# Side-chain swaps in a minibinder against a Bacillaceae enzyme

The target is a Bacillaceae protein of the catechol 2,3-dioxygenase-like lactoylglutathione lyase family, and the chain shown may be just one domain of it.

Target sequence: MQVSVISVGVHDMDQALSFYSEKLGIEVGSKKYYPEIVELKSSVPIILFAVDRKTEIEYEKDSYVAVGLNVESANDTIKDLKAKGVDLIFEEPVPFPLGMMTAAKDPSGNVVEFLEFNN

The binder has 74 residues and starts as: SSRAIAQGAIGALRRLARSMPSVTPTEDAREQVRRFLADSRERILANAATFTIDSFLDSLNEFFQLKRRIAAEQ

The predicted pose of the binder on its target:
């Protein structure tokens, strides 16, 4: 089996596009079914789809899946996302076995991770 | 692979239906969604060898078309 698609439920498509496209710089693919469905271009396609309400994730207590995005610098990512008003889970870089990271919530409460790998 | 995208579409439709309880305010609406999910699974599996990301998007849009039809029946 291979991961071929990542699907993310979003409560407001325009707020989601402001986050993923405008603030994070992820390229928009198909908007054929906007505003209910939008494709984001990535190594594995990310599909945004409209849902009724936000998710409520307590990152220390809940089990969840997060999209992980490669970044050059976790520290620079934090500075940039703070300036853009993003809801950061970690306001300073956090170590993980393969490098440094931070994380944020999208406007719908989904967790997105930003990973700086050592090599 | 096309088969992995097809399986992903089946899973996404189930999650989408569960994430939108407002679509099924009545037993009749719930039955329509159940039939839609069953029919969609059958169609997706029958086309799994040639299934694309565009096919994935089309399948999700069919759910939103159903949602609109159910809402109009209120």
């Amino acid at each position: 089996m291979q991961v071929s698609v990542i699907s993310v439920g979003v409560h407001d498509m325009d707020q989601a596009l402001s986050f993923y496209s405008e603030k994070l710089g992820i390229e928009v693919g198909s908007k054929k079914y906007y505003p209910e469905i939008v494709e984001l271009k990535s190594s594995v396609p990310i599909i945004l789809f409209a849902v009724d309400r936000k998710t409520e994730i307590e990152y220390e207590k809940d089990s969840y899946v997060a999209v992980g995005l490669n970044v050059e610098s976790a520290n620079d990512t934090i500075k940039d996302l703070k300036a853009k008003g993003v809801d950061l889970i970690f306001e300073e870089p956090v170590p993980f076995p393969l490098g440094m990271m931070t994380a944020a919530k999208d406007p719908s409460g989904n967790v997105v991770e930003f990973l700086e790998f050592n090599n | 692979s096309s088969r992995a995208i097809a399986q992903g579409a089946i899973g996404a439709l189930r999650r989408l239906a569960r994430s939108m309880p407002s679509v099924t305010p009545t037993e009749d609406a719930r039955e329509q969604v159940r039939r839609f999910l069953a029919d969609s699974r059958e169609r997706i599996l029958a086309n799994a060898a040639t299934f694309t990301i565009d096919s994935f998007l089309d399948s999700l849009n069919e759910f939103f078309q159903l949602k609109r039809r159910i809402a109009a029946e209120q």

The site is a patch of strands and adjoining loops. The target's strands present I37, I47 and F49, while its loops supply V5, Y33, P45, V51 and the charged K32, E36 and D52. The binder meets this surface with helix 1, the loop after it, and helix 3.

All structures and binding effects here are predicted, and none of these binders has been made or tested. Each design is built on the best design so far and compared with it.

## M20N + L57I

The binder's M20, in the loop, lies against the target's V51 and D52, and its L57, on helix 3, rests on the target's Y33 and I47. With both swapped, the design comes out ahead in the prediction.

N20 hydrogen-bonds to the backbone of the target's A50 and stays against D52. I57 keeps the leucine's partners and adds the target's I37, while the binder's K67 gains a salt bridge to D52. A polar anchor in the loop and a snugger helix could each help, but their effects can't be separated. Both swaps are carried forward.

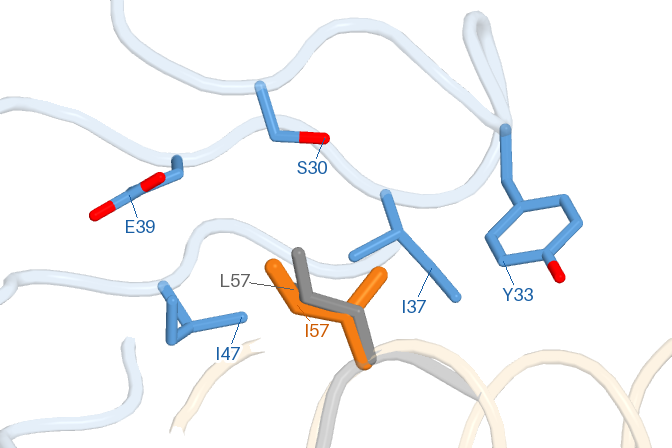
L57I near the target's Y33, I37 and I47, with the old side chain gray, the new one orange and target residues blue. Each close-up shows one of several predicted models, with close polar atoms joined by dashes; only those that persist from model to model count as bonds in the text.

## D58S

On helix 3, the binder's D58 forms a salt bridge with the target's K32 and both hydrogen-bonds to and leans on Y33. Serine here ranks far worse.

S58 only grazes Y33, and a new backbone hydrogen bond from the binder's A4 to the target's S4 doesn't compensate. Serine probably lacks both the charge and the reach this loop calls for, so D58 stays.

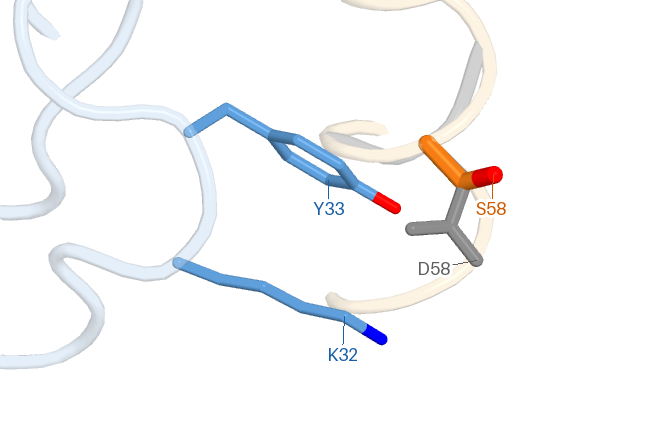
D58S beside the target's K32 and Y33.

## F64M

The binder's F64 covers the target's E36, I37 and A50. Changing it to methionine puts the design far behind in the prediction.

No reliable placement of the binder emerges. Methionine is hydrophobic too, so I suspect the phenyl ring's flat, rigid shape matters. F64 is kept.

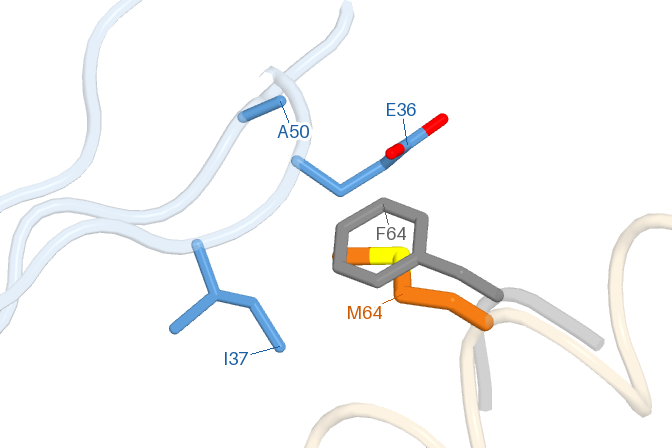
F64M with the target's E36, I37 and A50.

## N20H

The binder's N20 hydrogen-bonds to the backbone of the target's A50 and sits against D52. The histidine design ranks worse.

H20 itself looks well connected, keeping those contacts, touching the target's V51 and adding a hydrogen bond to D52. Its neighbours pay, though: the binder's P21 comes off D52, and S22 loses its backbone hydrogen bond to that residue. The larger ring may nudge the loop out of position, and asparagine remains.

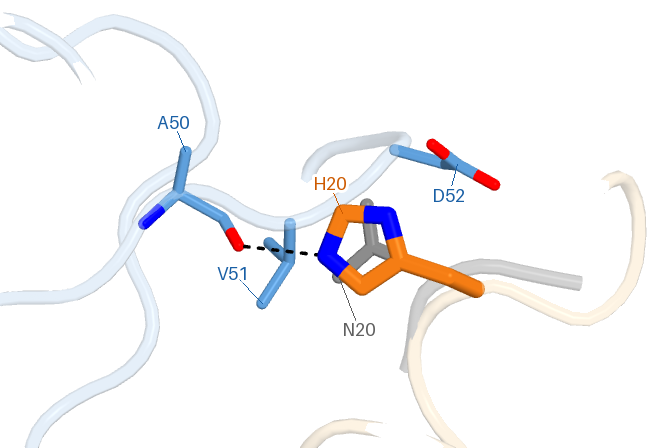
N20H next to the target's A50, V51 and D52.

## N61Y

The binder's N61 rests against the target's Y33. A tyrosine in its place ranks far worse.

The binding mode becomes uncertain. Aromatic rings can stack well, but there may be no room for one between helix 3 and this loop. The swap is dropped.

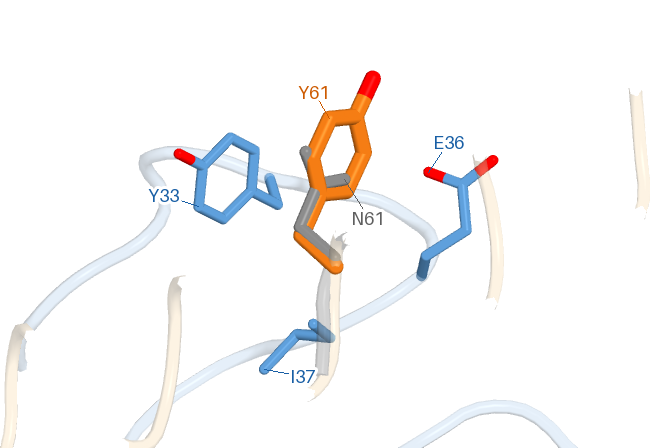
N61Y near the target's Y33, E36 and I37.

## R15P + L60F

From helix 1, the binder's R15 hydrogen-bonds to the backbone of the target's S7 and lies along S7 and F49. Its L60, on helix 3, touches the target's I37 and F49. Together these swaps leave the design far behind in the prediction.

The complex has no dependable arrangement. Proline removes the hydrogen-bonding side chain and tends to break helices, while phenylalanine could overfill the leucine's space. Either might be responsible, and neither is kept.

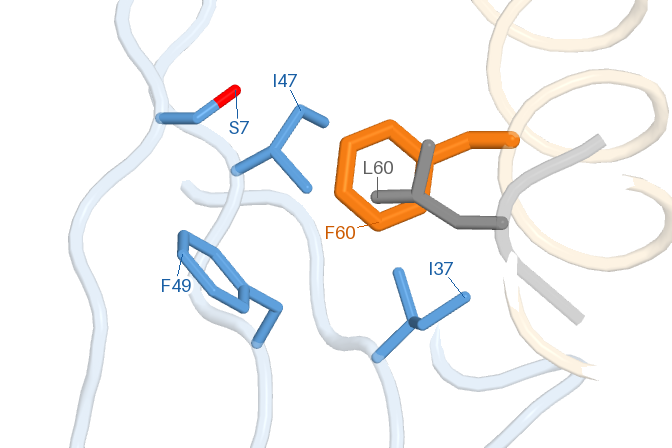
L60F among the target's S7, I37, I47 and F49.

## F64Y + K67R

The binder's F64 sits over the target's E36, I37 and A50, and its K67 pairs with the target's D52. Conservative as both swaps are, the design ranks far worse.

The binder can't be placed with confidence. Tyrosine's hydroxyl may be hard to accommodate, which would fit the shape preference suggested by F64M, but the bulkier arginine could also be at fault. Both are discarded.

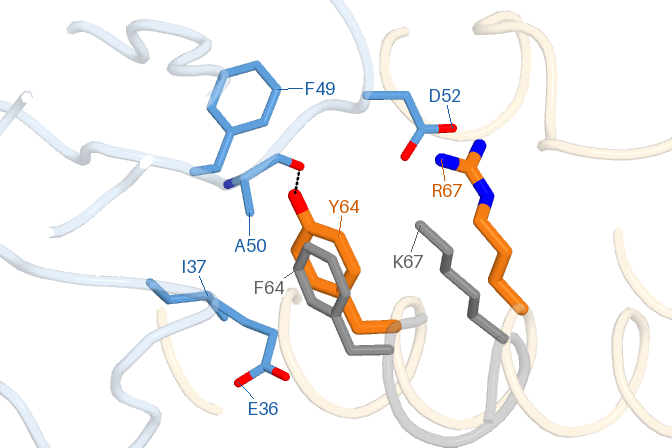
F64Y + K67R with the target's E36, I37, F49, A50 and D52.

## P21K + I57M

The binder's P21 leans on the target's D52, and its I57 nestles against the target's Y33, I37 and I47. This pair comes out behind in the prediction.

K21 makes a backbone hydrogen bond to D52, and M57 spreads further, adding the target's S30, V38 and E39. Meanwhile the binder's N20 no longer rests on D52. Both swaps trade a constrained residue for a flexible one, which may cost more than the wider footprint earns. P21 and I57 stay.

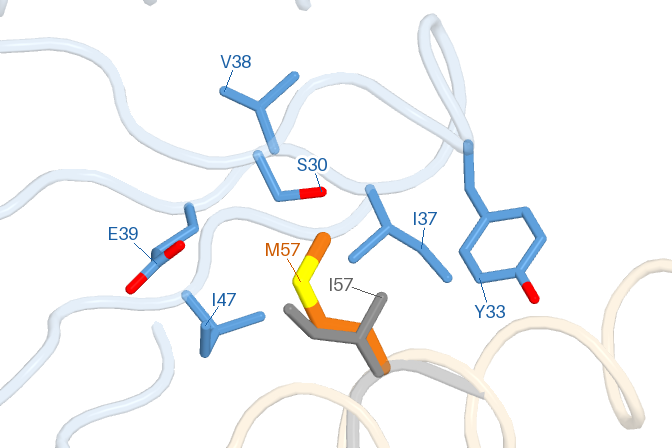
I57M with the target's S30, Y33, I37, V38, E39 and I47.

## R15Q + N20M

The binder's R15 and N20 each hydrogen-bond to target backbone, at S7 and A50 respectively, and also touch nearby side chains. Shortening the arginine while restoring the original methionine ranks worse.

Q15 retains only the target's F49, and M20 lies against V51 and D52, so the backbone bonds are gone. The target's D52 also loses its backbone hydrogen bonds with the binder's S19 and S22, and its contact with P21. The loop's hold seems to loosen, though I can't divide the blame between the swaps. Neither goes forward.

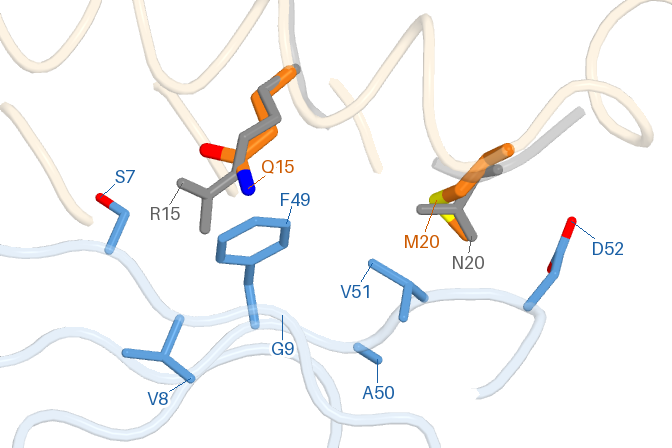
R15Q + N20M near the target's S7, F49, A50, V51 and D52.

## D54K

The binder's D54 forms a salt bridge with the target's K32. Reversing its charge sends the design far behind in the prediction.

No trustworthy docking remains. The likely reason is that lysine facing lysine turns attraction into repulsion. D54 is retained.

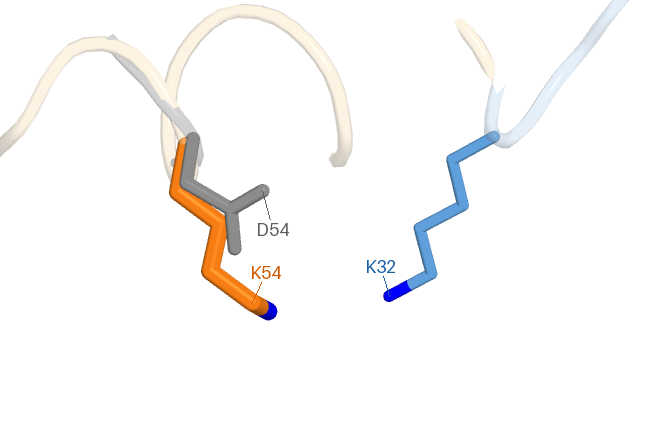
D54K opposite the target's K32.

## N20K

Back in the loop, the binder's N20 links to the target's A50 backbone and touches D52. The lysine design ranks far worse.

Despite the acidic D52 nearby, the binder finds no well-defined position. Taken with the histidine result, this suggests that a compact polar group fits here better than a larger one. N20 stays.

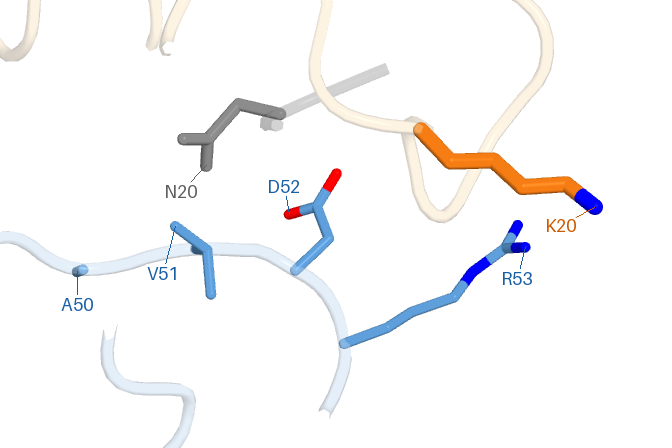
N20K, laid onto the earlier design's pose, near the target's A50, V51, D52 and R53.

## A4S + I53S

The binder's A4 just brushes the target's S4, while its I53, on helix 3, sits on the target's V5 and P45. With serine at both positions, the design falls far behind in the prediction.

The pose is too uncertain to read contacts from. Losing the hydrophobic side chain at 53 is the more obvious suspect, but this design doesn't isolate it. Both swaps are set aside.

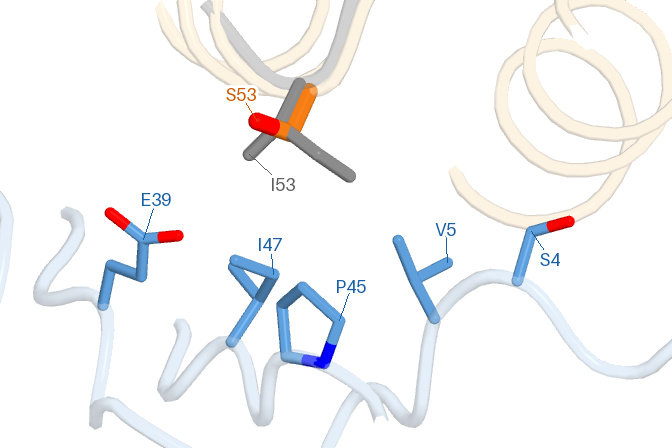
I53S with the target's S4, V5, E39, P45 and I47.

## G8S

The binder's G8, in helix 1, has no persistent contact with the target. Serine here ranks better.

S8 makes only a glancing contact with the target's V5, which hardly explains the gain. Replacing a flexible glycine may steady the helix. G8S joins the best design so far.

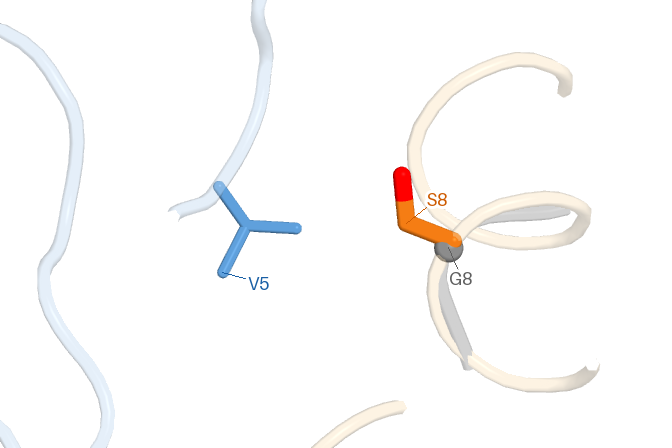
G8S near the target's V5.

## I53L

The binder's I53 lies on the target's V5 and P45. Its isomer, leucine, comes out ahead in the prediction.

L53 keeps P45, gives up V5 and reaches the target's E39 and I47. Leucine branches further from the backbone, which probably lets it settle onto the strands, and it also suits a helix well. The swap is carried forward.

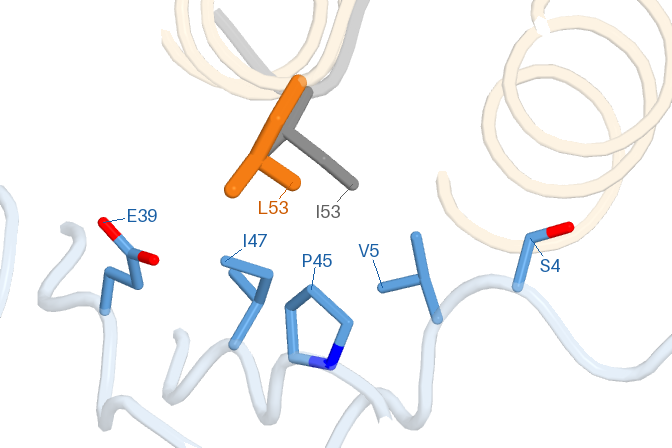
I53L among the target's S4, V5, E39, P45 and I47.

## A71K

The binder's A71, near the end of helix 3, makes no lasting contact with the target. With lysine there, the design ranks far worse.

K71 has no regular partner on the target either, so the contacts don't explain the drop. Alanine stays.

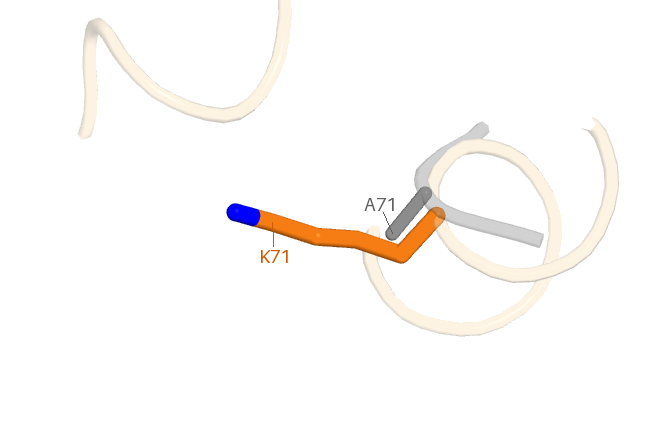
A71K, with no target residue close enough to draw.

## L53N + L60V

The binder's L53 contacts the target's E39, P45 and I47, and its L60 contacts I37 and F49. In the prediction, this pair lands far behind.

The binder's placement is unresolved. Asparagine puts a polar group against a largely nonpolar surface, and valine shortens the reach from position 60. Either could undermine the packing, and both leucines are kept.

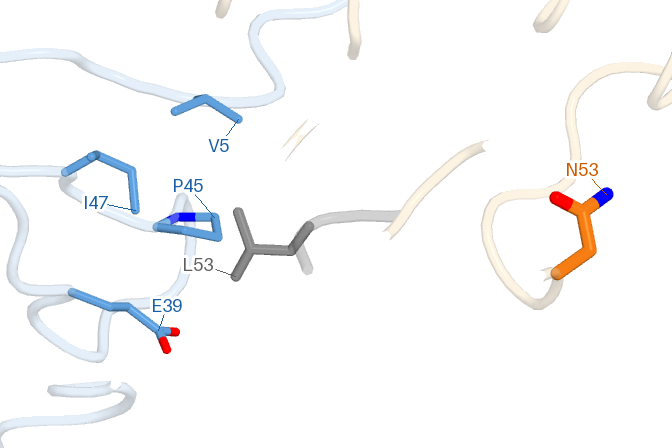
L53N, laid onto the earlier design's pose, with the target's V5, E39, P45 and I47.

## What this target wants

The best design overall carries G8S + M20N + I53L + L57I. It ranks far better than the start, and its interface is predicted with confidence.

Its sequence is: SSRAIAQSAIGALRRLARSNPSVTPTEDAREQVRRFLADSRERILANAATFTLDSFIDSLNEFFQLKRRIAAEQ

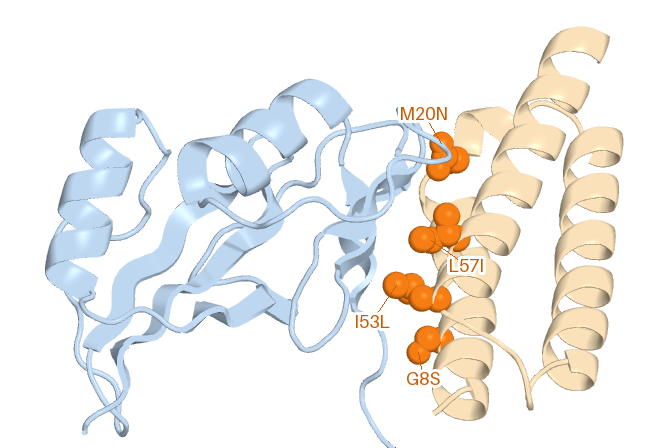
The whole final complex, with the target pale blue, the binder pale orange and the side chains that differ from the start as orange spheres.

The predictions favor a closely fitted hydrophobic face on the binder's helix 3. L53, F56, I57, L60 and F64 cover the target's V5, I37, P45, I47, F49 and A50. Shape appears to matter as much as hydrophobicity, with leucine preferred to isoleucine at 53 and phenylalanine to methionine at 64.

Around that face, they favor complementary charge. The binder's D54 and D58 should stay acidic opposite the target's K32, with a modest side chain such as N61 against Y33. The binder's K67 and R68 pair with the target's D52 and E36, though neither was swapped alone.

On the other side, the favored design has R15 and a compact N20 hydrogen-bonding to the target's backbone, L16 on the target's F49, and the binder's S19 to S22 wrapped around the target's D52. Serine is preferred to glycine at binder position 8.

The predictions argue against removing or reversing the acidic charges, putting larger residues at 20 or 61, and placing lysine at 71. Designs with polar residues at 53, a resized side chain at 60 or proline in helix 1 also fall behind, although each of those came with a second swap. Extra contacts from one side chain are a poor guide when its neighbours lose theirs.